Target, an ImmA/IrrE family metallo-endopeptidase from Actinomycetes: MTTTQQTSVPPDIVAQLRAMAPLRPLTQGDAYTIAEYQASKALELAGITSPHVALDWILDLPHTEVRLEPRHAMHRLSGSMTYTGGRYLILINKNDAHARRRYSLAHEWKHVIDDTAAKVLYSRFGHGDELARERKVERIADHFAACLLMPRLWVKGAWMNGIQDLPALAGLFMVSEEAMRIRLTYLGLLDDEVSREHRTYFRRVASPDLCCI
Starting binder, a minibinder of 94 residues: MGREEEKAYLRRLIRELRREKKILDPALKELRGQLDEAERKFKKAKRDGDKETAAFYEAKLEQLDREFKRVLFPHTRARFNIEVSEKRLAELNA

Backbone model:
């Protein structure tokens, strides 16, 4: 029998995060705001107070299994999530760089959080165009991952303390330079027209550098 | 359910799941081949500065990614449930 070890993460963390979203159709702005609030709450519940943000506690959550899968099994997919056998099964492409695997895990975990309510929460996305709706839902998961791995106040704090070199800042948070570039642009700390232009065009399955890890 | 009844159920379930996986295997193989080809052509078009061809293959890759995902989900579920069922069967045989 394994020794029971006190974890800093409540076993009901997913339920707590789910409760932060009202069970009604969301605007895109609400969805982005709730995703950031959920990410901040997850860090609080995990007891994480500084970069880099460890994600190994996700691997230990009840009803959750994370597997690294080779490229021949996943091809160009960075990650996937499905519910089966009473568990959430998250697949991560093991051939992706470490930073990308971390981002993919956070991204797929947002789908776990959303699983019970996504059809209601995101029902108005795309205005009847299912492909457009799916793309917007994926952007919400990307935003959650960015907020979890690159918390607004921690990035701004590092920036204001003089860490403004993109490779150094990305290294501090253990994310890709592209993910950090997108985050800095979003936070208003960097004006990078190329990064903004490619953000929606290079999704994680189409362009690995834009989806980070 | 008694132990021998559960073993029989698991053997039948594993057999059915393996049949499902066997049906899905060639579909995944076909889609991987199409993805490899489209990815190669997309990368070549980007190297050549052929923006029109690159845009065509980027759209093709998005379509193929969705199709691949659609087949990958049931294939993954079958693989996972085979694994869980085989583990349980081994426990019952010990």

Both the structures and the effects described here are computed, not measured: each verdict rests on how favorably a structure prediction model rates the interface.

## Mutant 1: P26A

The first parent is the starting design itself. The substitution replaces Pro26, in the binder's helix 1, with alanine. Pro26 has no steady contact with the target.

Set against the parent, the P26A variant is predicted to be a stronger binder of the target, so it becomes the new parent.

Ala26 makes no steady target contact either. The changes are elsewhere: the binder's Thr76 now also rests on the target's Leu89, while Phe80 no longer lies against Arg67. Proline fits poorly within a helix and alanine fits well, so a better-formed helix 1 is a plausible reason.

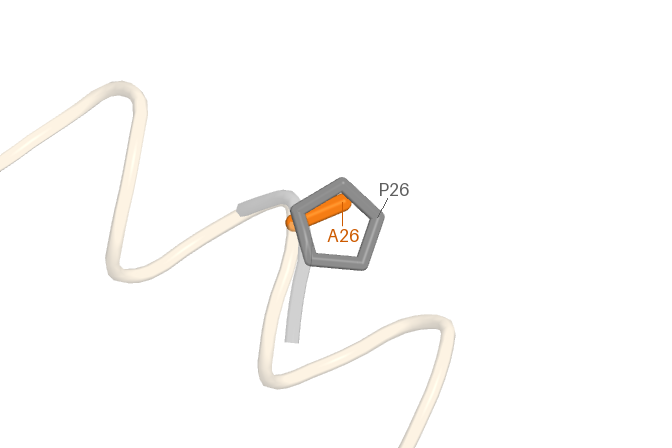
Close-up of P26A, with the old side chain in gray and the new one in orange; no target residue (these would be blue) is close enough to be drawn. Throughout, dashed lines are the polar contacts of just the one model drawn; the discussion ignores those that don't recur across predictions.

## Mutant 2: D36G/R77M

One substitution falls in each helix. In the parent, Asp36 on helix 1 hydrogen-bonds to the target's His75, in a loop. Arg77 on helix 2 hydrogen-bonds to Thr82 and lies along Thr82 and Thr84, on a strand.

With D36G/R77M in place, the binder is predicted to underperform the parent by a wide margin. The parent stays.

The model offers no placement of this mutant reliable enough to read new contacts from. Neither glycine nor methionine has a side chain that can replace the polar contacts of the old residues, which probably contributes, but the two substitutions cannot be separated.

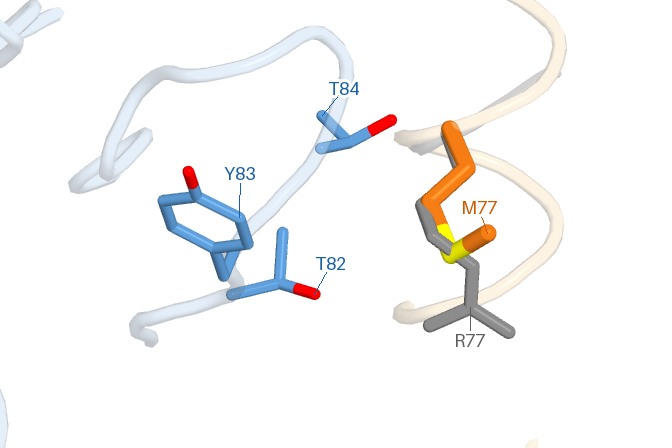
Close-up of R77M, with target residues Thr82, Tyr83 and Thr84.

## Mutant 3: L61I/R66Q

Both positions are on helix 2. Leu61 rests on the target's Arg76. Arg66 lies against Leu131, on a target helix, with the like charge of Arg135 nearby.

Scored against the parent, L61I/R66Q draws a strongly detrimental verdict on predicted binding, and it is not carried forward.

Ile61 only grazes Arg76, and Gln66 loses Leu131 for a slight touch on Glu134. The binder's Leu35 picks up a contact with Arg76. Glutamine is shorter than arginine and has less hydrocarbon to lay on a leucine, which may explain part of the drop; the share due to L61I is unknown.

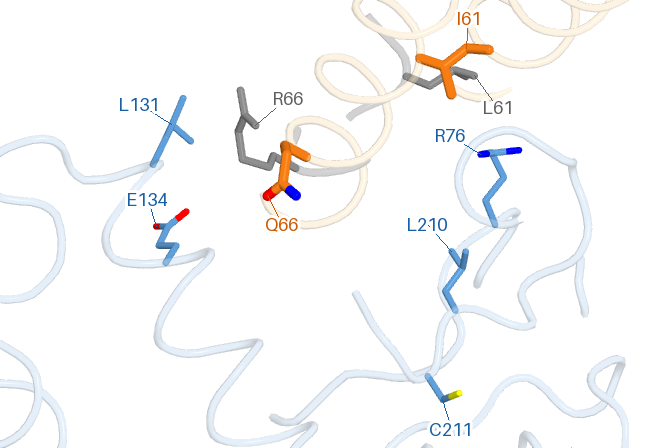
Close-up of L61I and R66Q, with target residues Arg76, Leu131, Glu134, Leu210 and Cys211.

## Mutant 4: E67D/E83L

Both substitutions are on helix 2. Glu67 has no steady target contact. Glu83, near the end of the interface, forms a salt bridge with the target's Arg67, on a strand.

If E67D/E83L is introduced into the binder, binding to the target is predicted to weaken severely. The parent stays.

Asp67 still touches nothing steadily, and Leu83 just brushes Arg67. An uncharged, greasy leucine is a poor partner for an arginine, which may matter here, but E67D came along with it and the cause stays open.

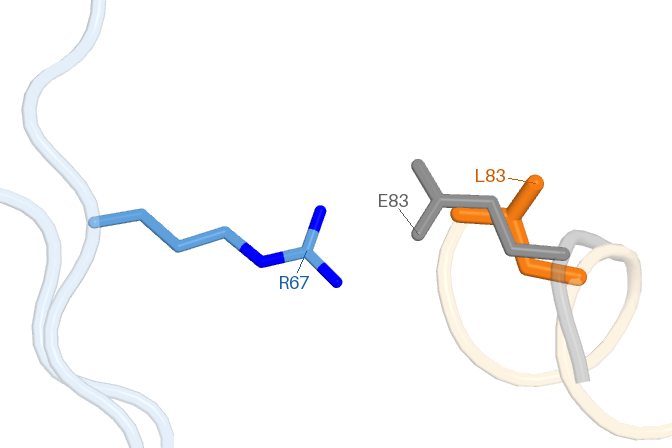
Close-up of E83L, with target residue Arg67.

## Mutant 5: D65W

Asp65, on helix 2, sits against the target's Arg76 and forms a salt bridge with it. This single substitution puts a large aromatic side chain in its place.

The D65W variant is thought to leave this binder far less able to bind the target, again as a prediction, and the parent is kept.

Trp65 actually touches more of the target than Asp65 did: His75, Arg76, Leu77 and Pro208. Asp36 gains a salt bridge with Arg76, while Glu39 and Leu61 lose their packing against it. The likely trouble is tryptophan's bulk, which seems to disturb its neighbors more than its own contacts repay.

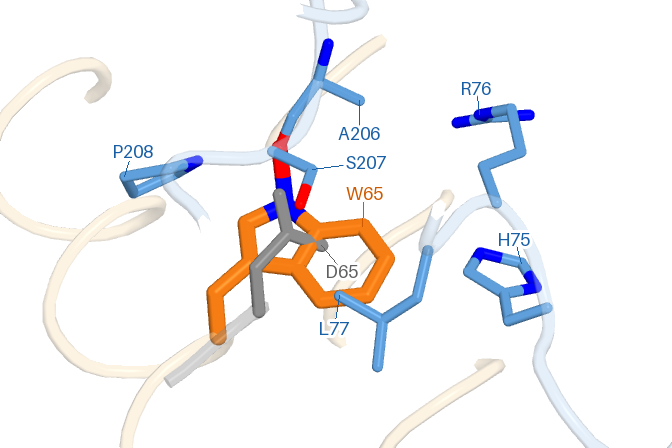
Close-up of D65W, with target residues His75, Arg76, Leu77, Ala206, Ser207 and Pro208.

## Mutant 6: K69H

Lys69, on helix 2, lies against the target's Leu77, in a loop. The substitution exchanges its long, flexible chain for a shorter ring.

Set against the parent, the K69H variant is predicted to be a much weaker binder of the target. It is dropped.

His69 has no steady target contact, the whole binder shifts in its predicted placement, and Glu39 no longer packs against Arg76. Histidine probably lacks the reach and the long hydrocarbon stretch that let lysine cover Leu77.

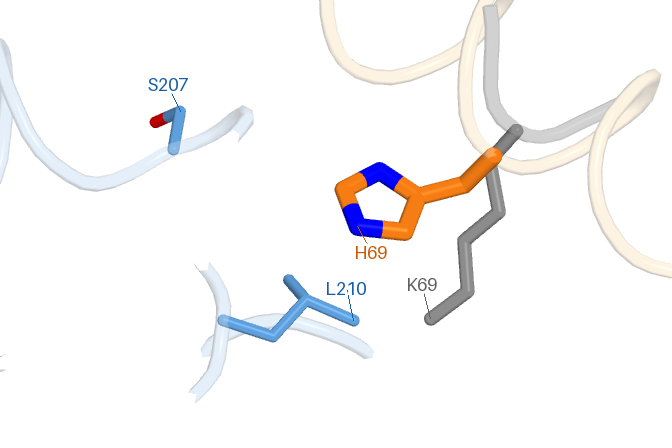
Close-up of K69H, with the old binder laid onto the new pose and target residues Ser207 and Leu210.

## Mutant 7: F73G/F80Y

Two phenylalanines on helix 2 change together. Phe73 makes only slight contact with the target's Ser80, Met81 and Thr82. Phe80 is more engaged, lying against Thr84, Arg87 and Leu89 on the strands.

With F73G/F80Y in place, the binder is predicted to outbind the parent. Both substitutions are carried forward.

Gly73 keeps a faint touch on Thr82, and Tyr80 holds Thr84 and Leu89 but not Arg87. Glu39 loses its packing on Arg76. The contacts do not account for a gain. One possibility is that removing a large greasy ring that was barely used helps, though F80Y came with it.

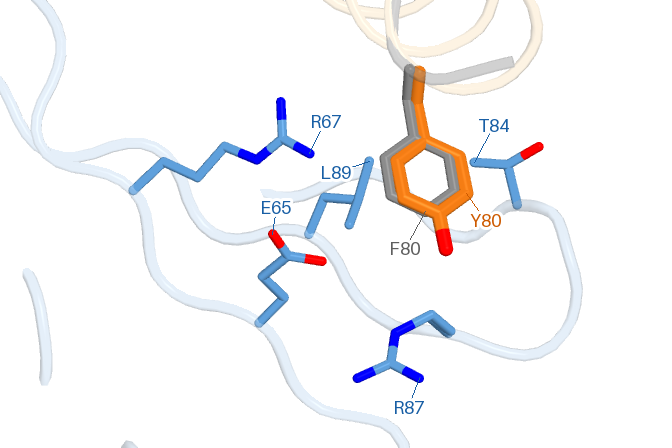
Close-up of F80Y, with target residues Glu65, Arg67, Thr84, Arg87 and Leu89.

## Mutant 8: F68Y/R70K/G73Q

All three substitutions are on helix 2. Phe68 sits against the target's Met74, His75 and Leu77. Arg70 has no steady contact, and Gly73, introduced in the previous mutant, barely reaches Thr82.

Scored against the parent, F68Y/R70K/G73Q earns a beneficial verdict on predicted binding. All three changes are kept.

Tyr68 keeps the contacts of Phe68, adds Ala73, and hydrogen-bonds to that residue's backbone. Gln73 hydrogen-bonds to the backbone of Met81 and rests on Thr82. Lys70 only grazes Glu134. Nearby, Thr76 reaches Thr82 and Arg77 hydrogen-bonds to it, while Lys69 loses a contact with Ser80. The new polar groups at 68 and 73 likely help by pairing with the target's backbone, though their shares cannot be told apart.

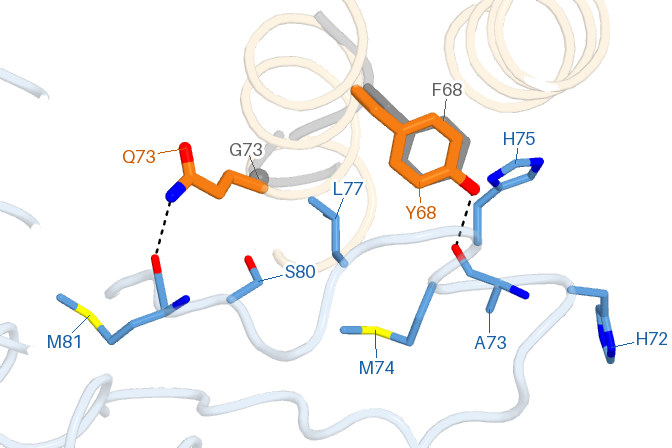
Close-up of F68Y and G73Q, with target residues His72, Ala73, Met74, His75, Leu77, Ser80 and Met81.

## Mutant 9: L35I/K46A/E83S

Leu35, on helix 1, rests on the target's His75. Lys46, on the same helix, scarcely touches Ser207. Glu83, on helix 2, holds its salt bridge with Arg67.

If L35I/K46A/E83S is introduced into the binder, binding to the target is predicted to stay about the same. The parent is retained.

Ile35 covers both His75 and Arg76, while Ala46 and Ser83 have no steady contact. Leucine and isoleucine are similar in size and greasiness, so an even exchange at 35 is reasonable. The Glu83 salt bridge can evidently be lost in this combination without a predicted penalty, so its absence alone is a doubtful explanation for the E67D/E83L result.

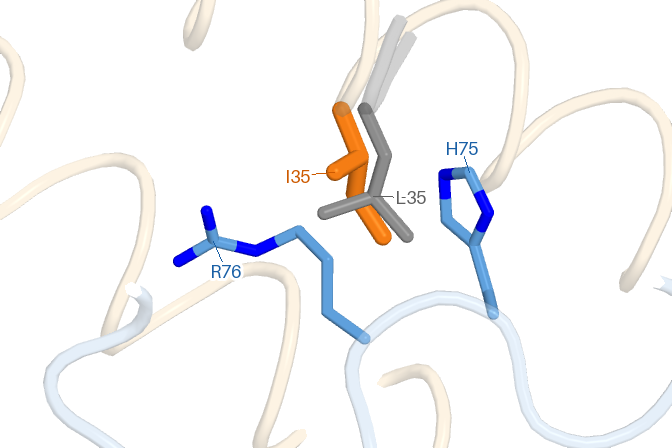
Close-up of L35I, with target residues His75 and Arg76.

## Mutant 10: L61A/D65W

Tryptophan returns at position 65, now beside a trimmed Leu61. In the parent, Leu61 packs on the target's Arg76, and Asp65 forms salt bridges with Arg76 and Arg203.

The L61A/D65W variant is thought to leave this binder far less able to bind the target, by the model's prediction. The parent stays.

Ala61 touches nothing steadily, Trp65 lies only on Leu77, and the binder shifts. Arg32 leaves His72 and His75 for an unfavorable position near the like-charged Arg76, Leu35 loses His75, and Glu62 gains Leu131. Bulk at 65 again looks like the likely problem, and the smaller neighbor does not cure it.

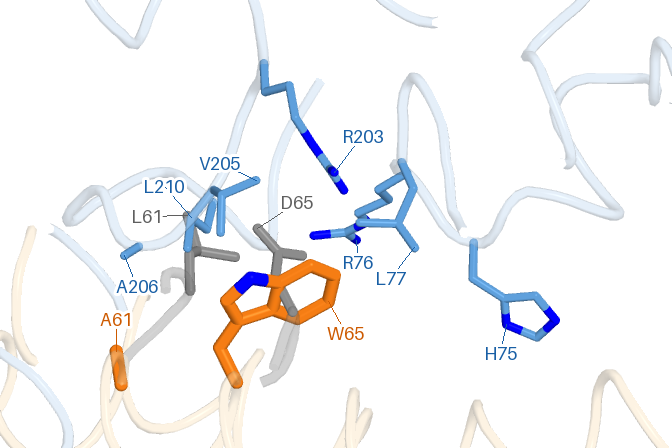
Close-up of L61A and D65W, with target residues His75, Arg76, Leu77, Arg203, Val205, Ala206 and Leu210.

## Mutant 11: D65S

The same aspartate, with its salt bridges to the target's Arg76 and Arg203, is now replaced by a small, uncharged side chain.

Set against the parent, the D65S variant is predicted to be an equivalent binder of the target. It is not carried forward.

Ser65 only skims Arg76 and Leu77, while Glu39 gains a salt bridge with Arg71. That new pairing may offset the lost charge. Taken with the tryptophan mutants, this suggests that position 65 tolerates a small side chain and that size, more than missing charge, is what hurts.

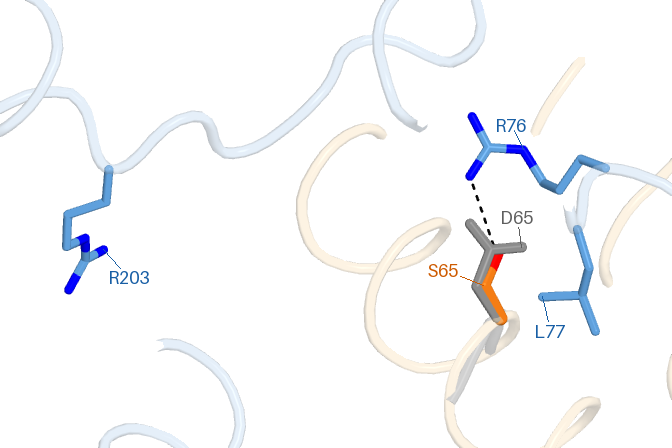
Close-up of D65S, with target residues Arg76, Leu77 and Arg203.

## Mutant 12: Y80F

Tyr80, on helix 2, lies against the target's Thr84, Arg87 and Leu89. This substitution removes only its hydroxyl group.

With Y80F in place, the binder is predicted to match the parent, which is kept.

Phe80 touches the same three residues. The aromatic ring probably does most of the work here, with the hydroxyl adding little.

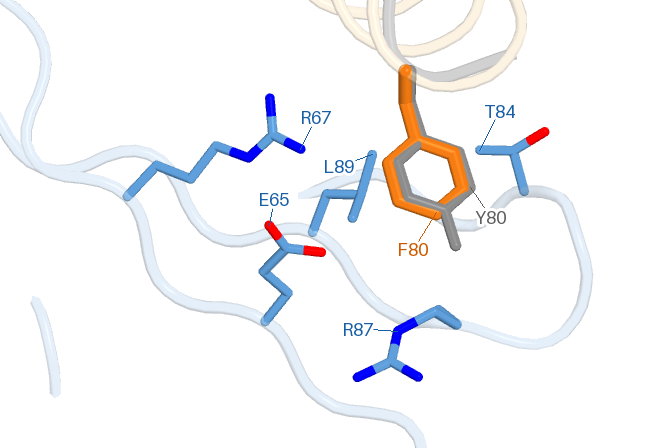
Close-up of Y80F, with target residues Glu65, Arg67, Thr84, Arg87 and Leu89.

## Mutant 13: R32T

Arg32, on helix 1, hydrogen-bonds to the backbone of the target's His72 and rests on His75. Threonine is shorter and carries no charge.

Scored against the parent, R32T gets an inconsequential verdict on predicted binding, and the parent stays.

Thr32 still packs on His75 but loses the hydrogen bond, and Tyr68 no longer rests on Ala73. The retained His75 contact may be enough at this position.

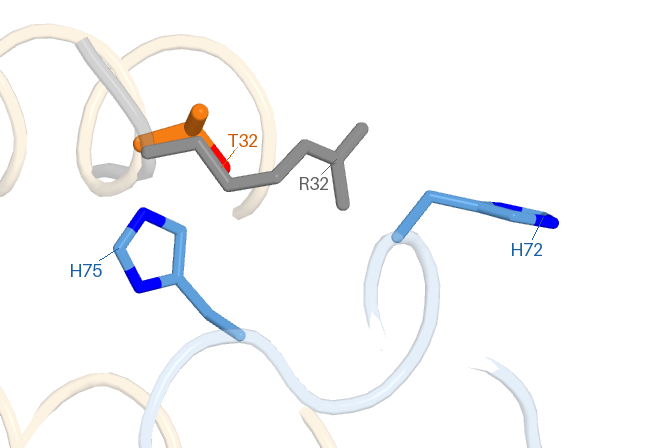
Close-up of R32T, with target residues His72 and His75.

## Mutant 14: E58W/Y80Q

Both substitutions are on helix 2. Glu58 has no steady target contact. Tyr80 is the aromatic residue resting on Thr84, Arg87 and Leu89.

If E58W/Y80Q is introduced into the binder, binding to the target is predicted to weaken drastically. The parent is kept.

Trp58 finds the target's Val205. Gln80 stays on Thr84 and hydrogen-bonds to Arg87, but leaves Leu89. Farther off, Glu39 loses its salt bridge with Arg76, Leu72 its contact with Leu91, and Gln73 its packing on Thr82. A polar glutamine is a poor stand-in for an aromatic ring against a leucine, which likely contributes; E58W may too.

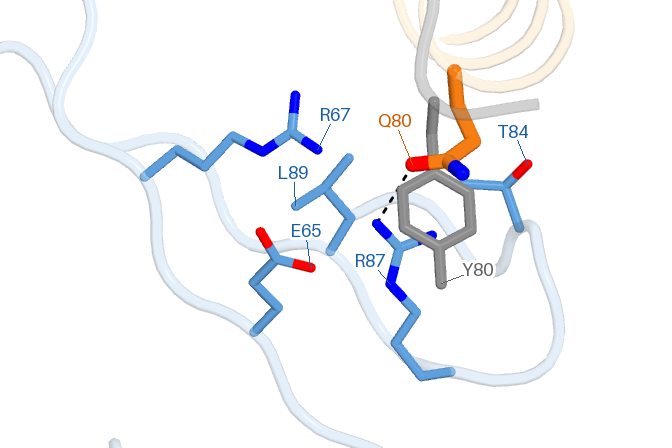
Close-up of Y80Q, with target residues Glu65, Arg67, Thr84, Arg87 and Leu89.

## Mutant 15: T76L/Y68W

Tyr68 hydrogen-bonds to the backbone of the target's Ala73 and packs on Ala73, Met74, His75 and Leu77. Thr76, also on helix 2, rests on Thr82, Leu89 and Leu91.

The T76L/Y68W variant is thought to leave this binder less able to bind the target, a plain predicted loss. The parent stands.

Trp68 keeps every packing contact and hydrogen-bonds to the backbone of both Ala73 and Met74. Leu76 touches the same residues as Thr76, and Gln73 gains a hydrogen bond to Ser80. These contacts do not explain the loss.

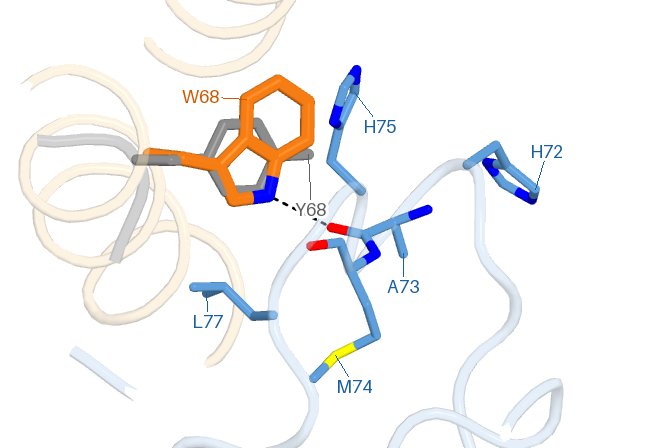
Close-up of Y68W, with target residues His72, Ala73, Met74, His75 and Leu77.

## The final design

The overall best is the parent that emerged from mutant 8. It carries P26A, F68Y, R70K, F73Q (reached by way of glycine) and F80Y, and it is predicted to bind far better than the starting design.

Final binder: MGREEEKAYLRRLIRELRREKKILDAALKELRGQLDEAERKFKKAKRDGDKETAAFYEAKLEQLDREYKKVLQPHTRARYNIEVSEKRLAELNA

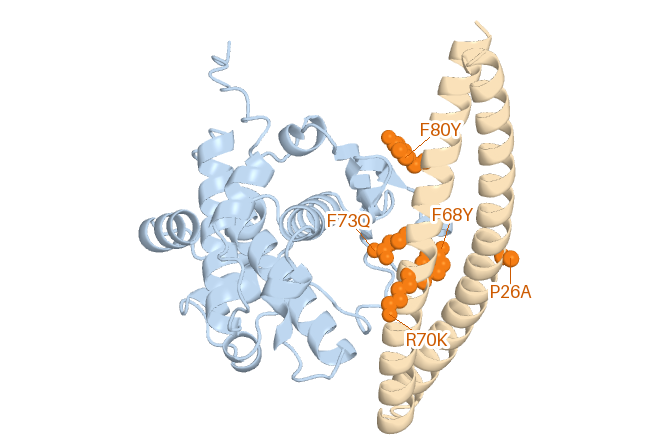
The whole final complex, with the target in pale blue, the binder in pale orange, and the side chains that differ from the start as orange spheres.

## What this target wants from a binder

The predictions favor a binder whose helix 2 carries most of the interface, with helix 1 supporting it around His75 and Arg76 of the target.

At position 80, they favor an aromatic side chain over Thr84, Arg87 and Leu89. Tyrosine and phenylalanine come out level, while glutamine appears only in a mutant that fares far worse. At 68, tyrosine is the best choice seen, combining a ring with a hydrogen bond to the target's backbone; tryptophan has been tried only alongside T76L. At 73, a glutamine that can reach the backbone of Met81 looks preferable to a barely used phenylalanine, though every change there came with others.

Position 69 wants a long chain, and lysine clearly beats histidine against Leu77. Position 65 should stay small or acidic: aspartate and serine score alike, while both mutants with tryptophan fall sharply. Leu61 and Arg66 are best left alone, as are Asp36 and Arg77, although each was changed only in company.

Some contacts appear negotiable. Arg32 can become threonine, and Glu83 can become serine in combination with L35I and K46A, without a predicted loss. A leucine at 83 is riskier, though E67D clouds that result. Above all, the predictions advise against adding bulk just to gain contacts: Trp65 touches more of the target in one mutant and still scores far worse.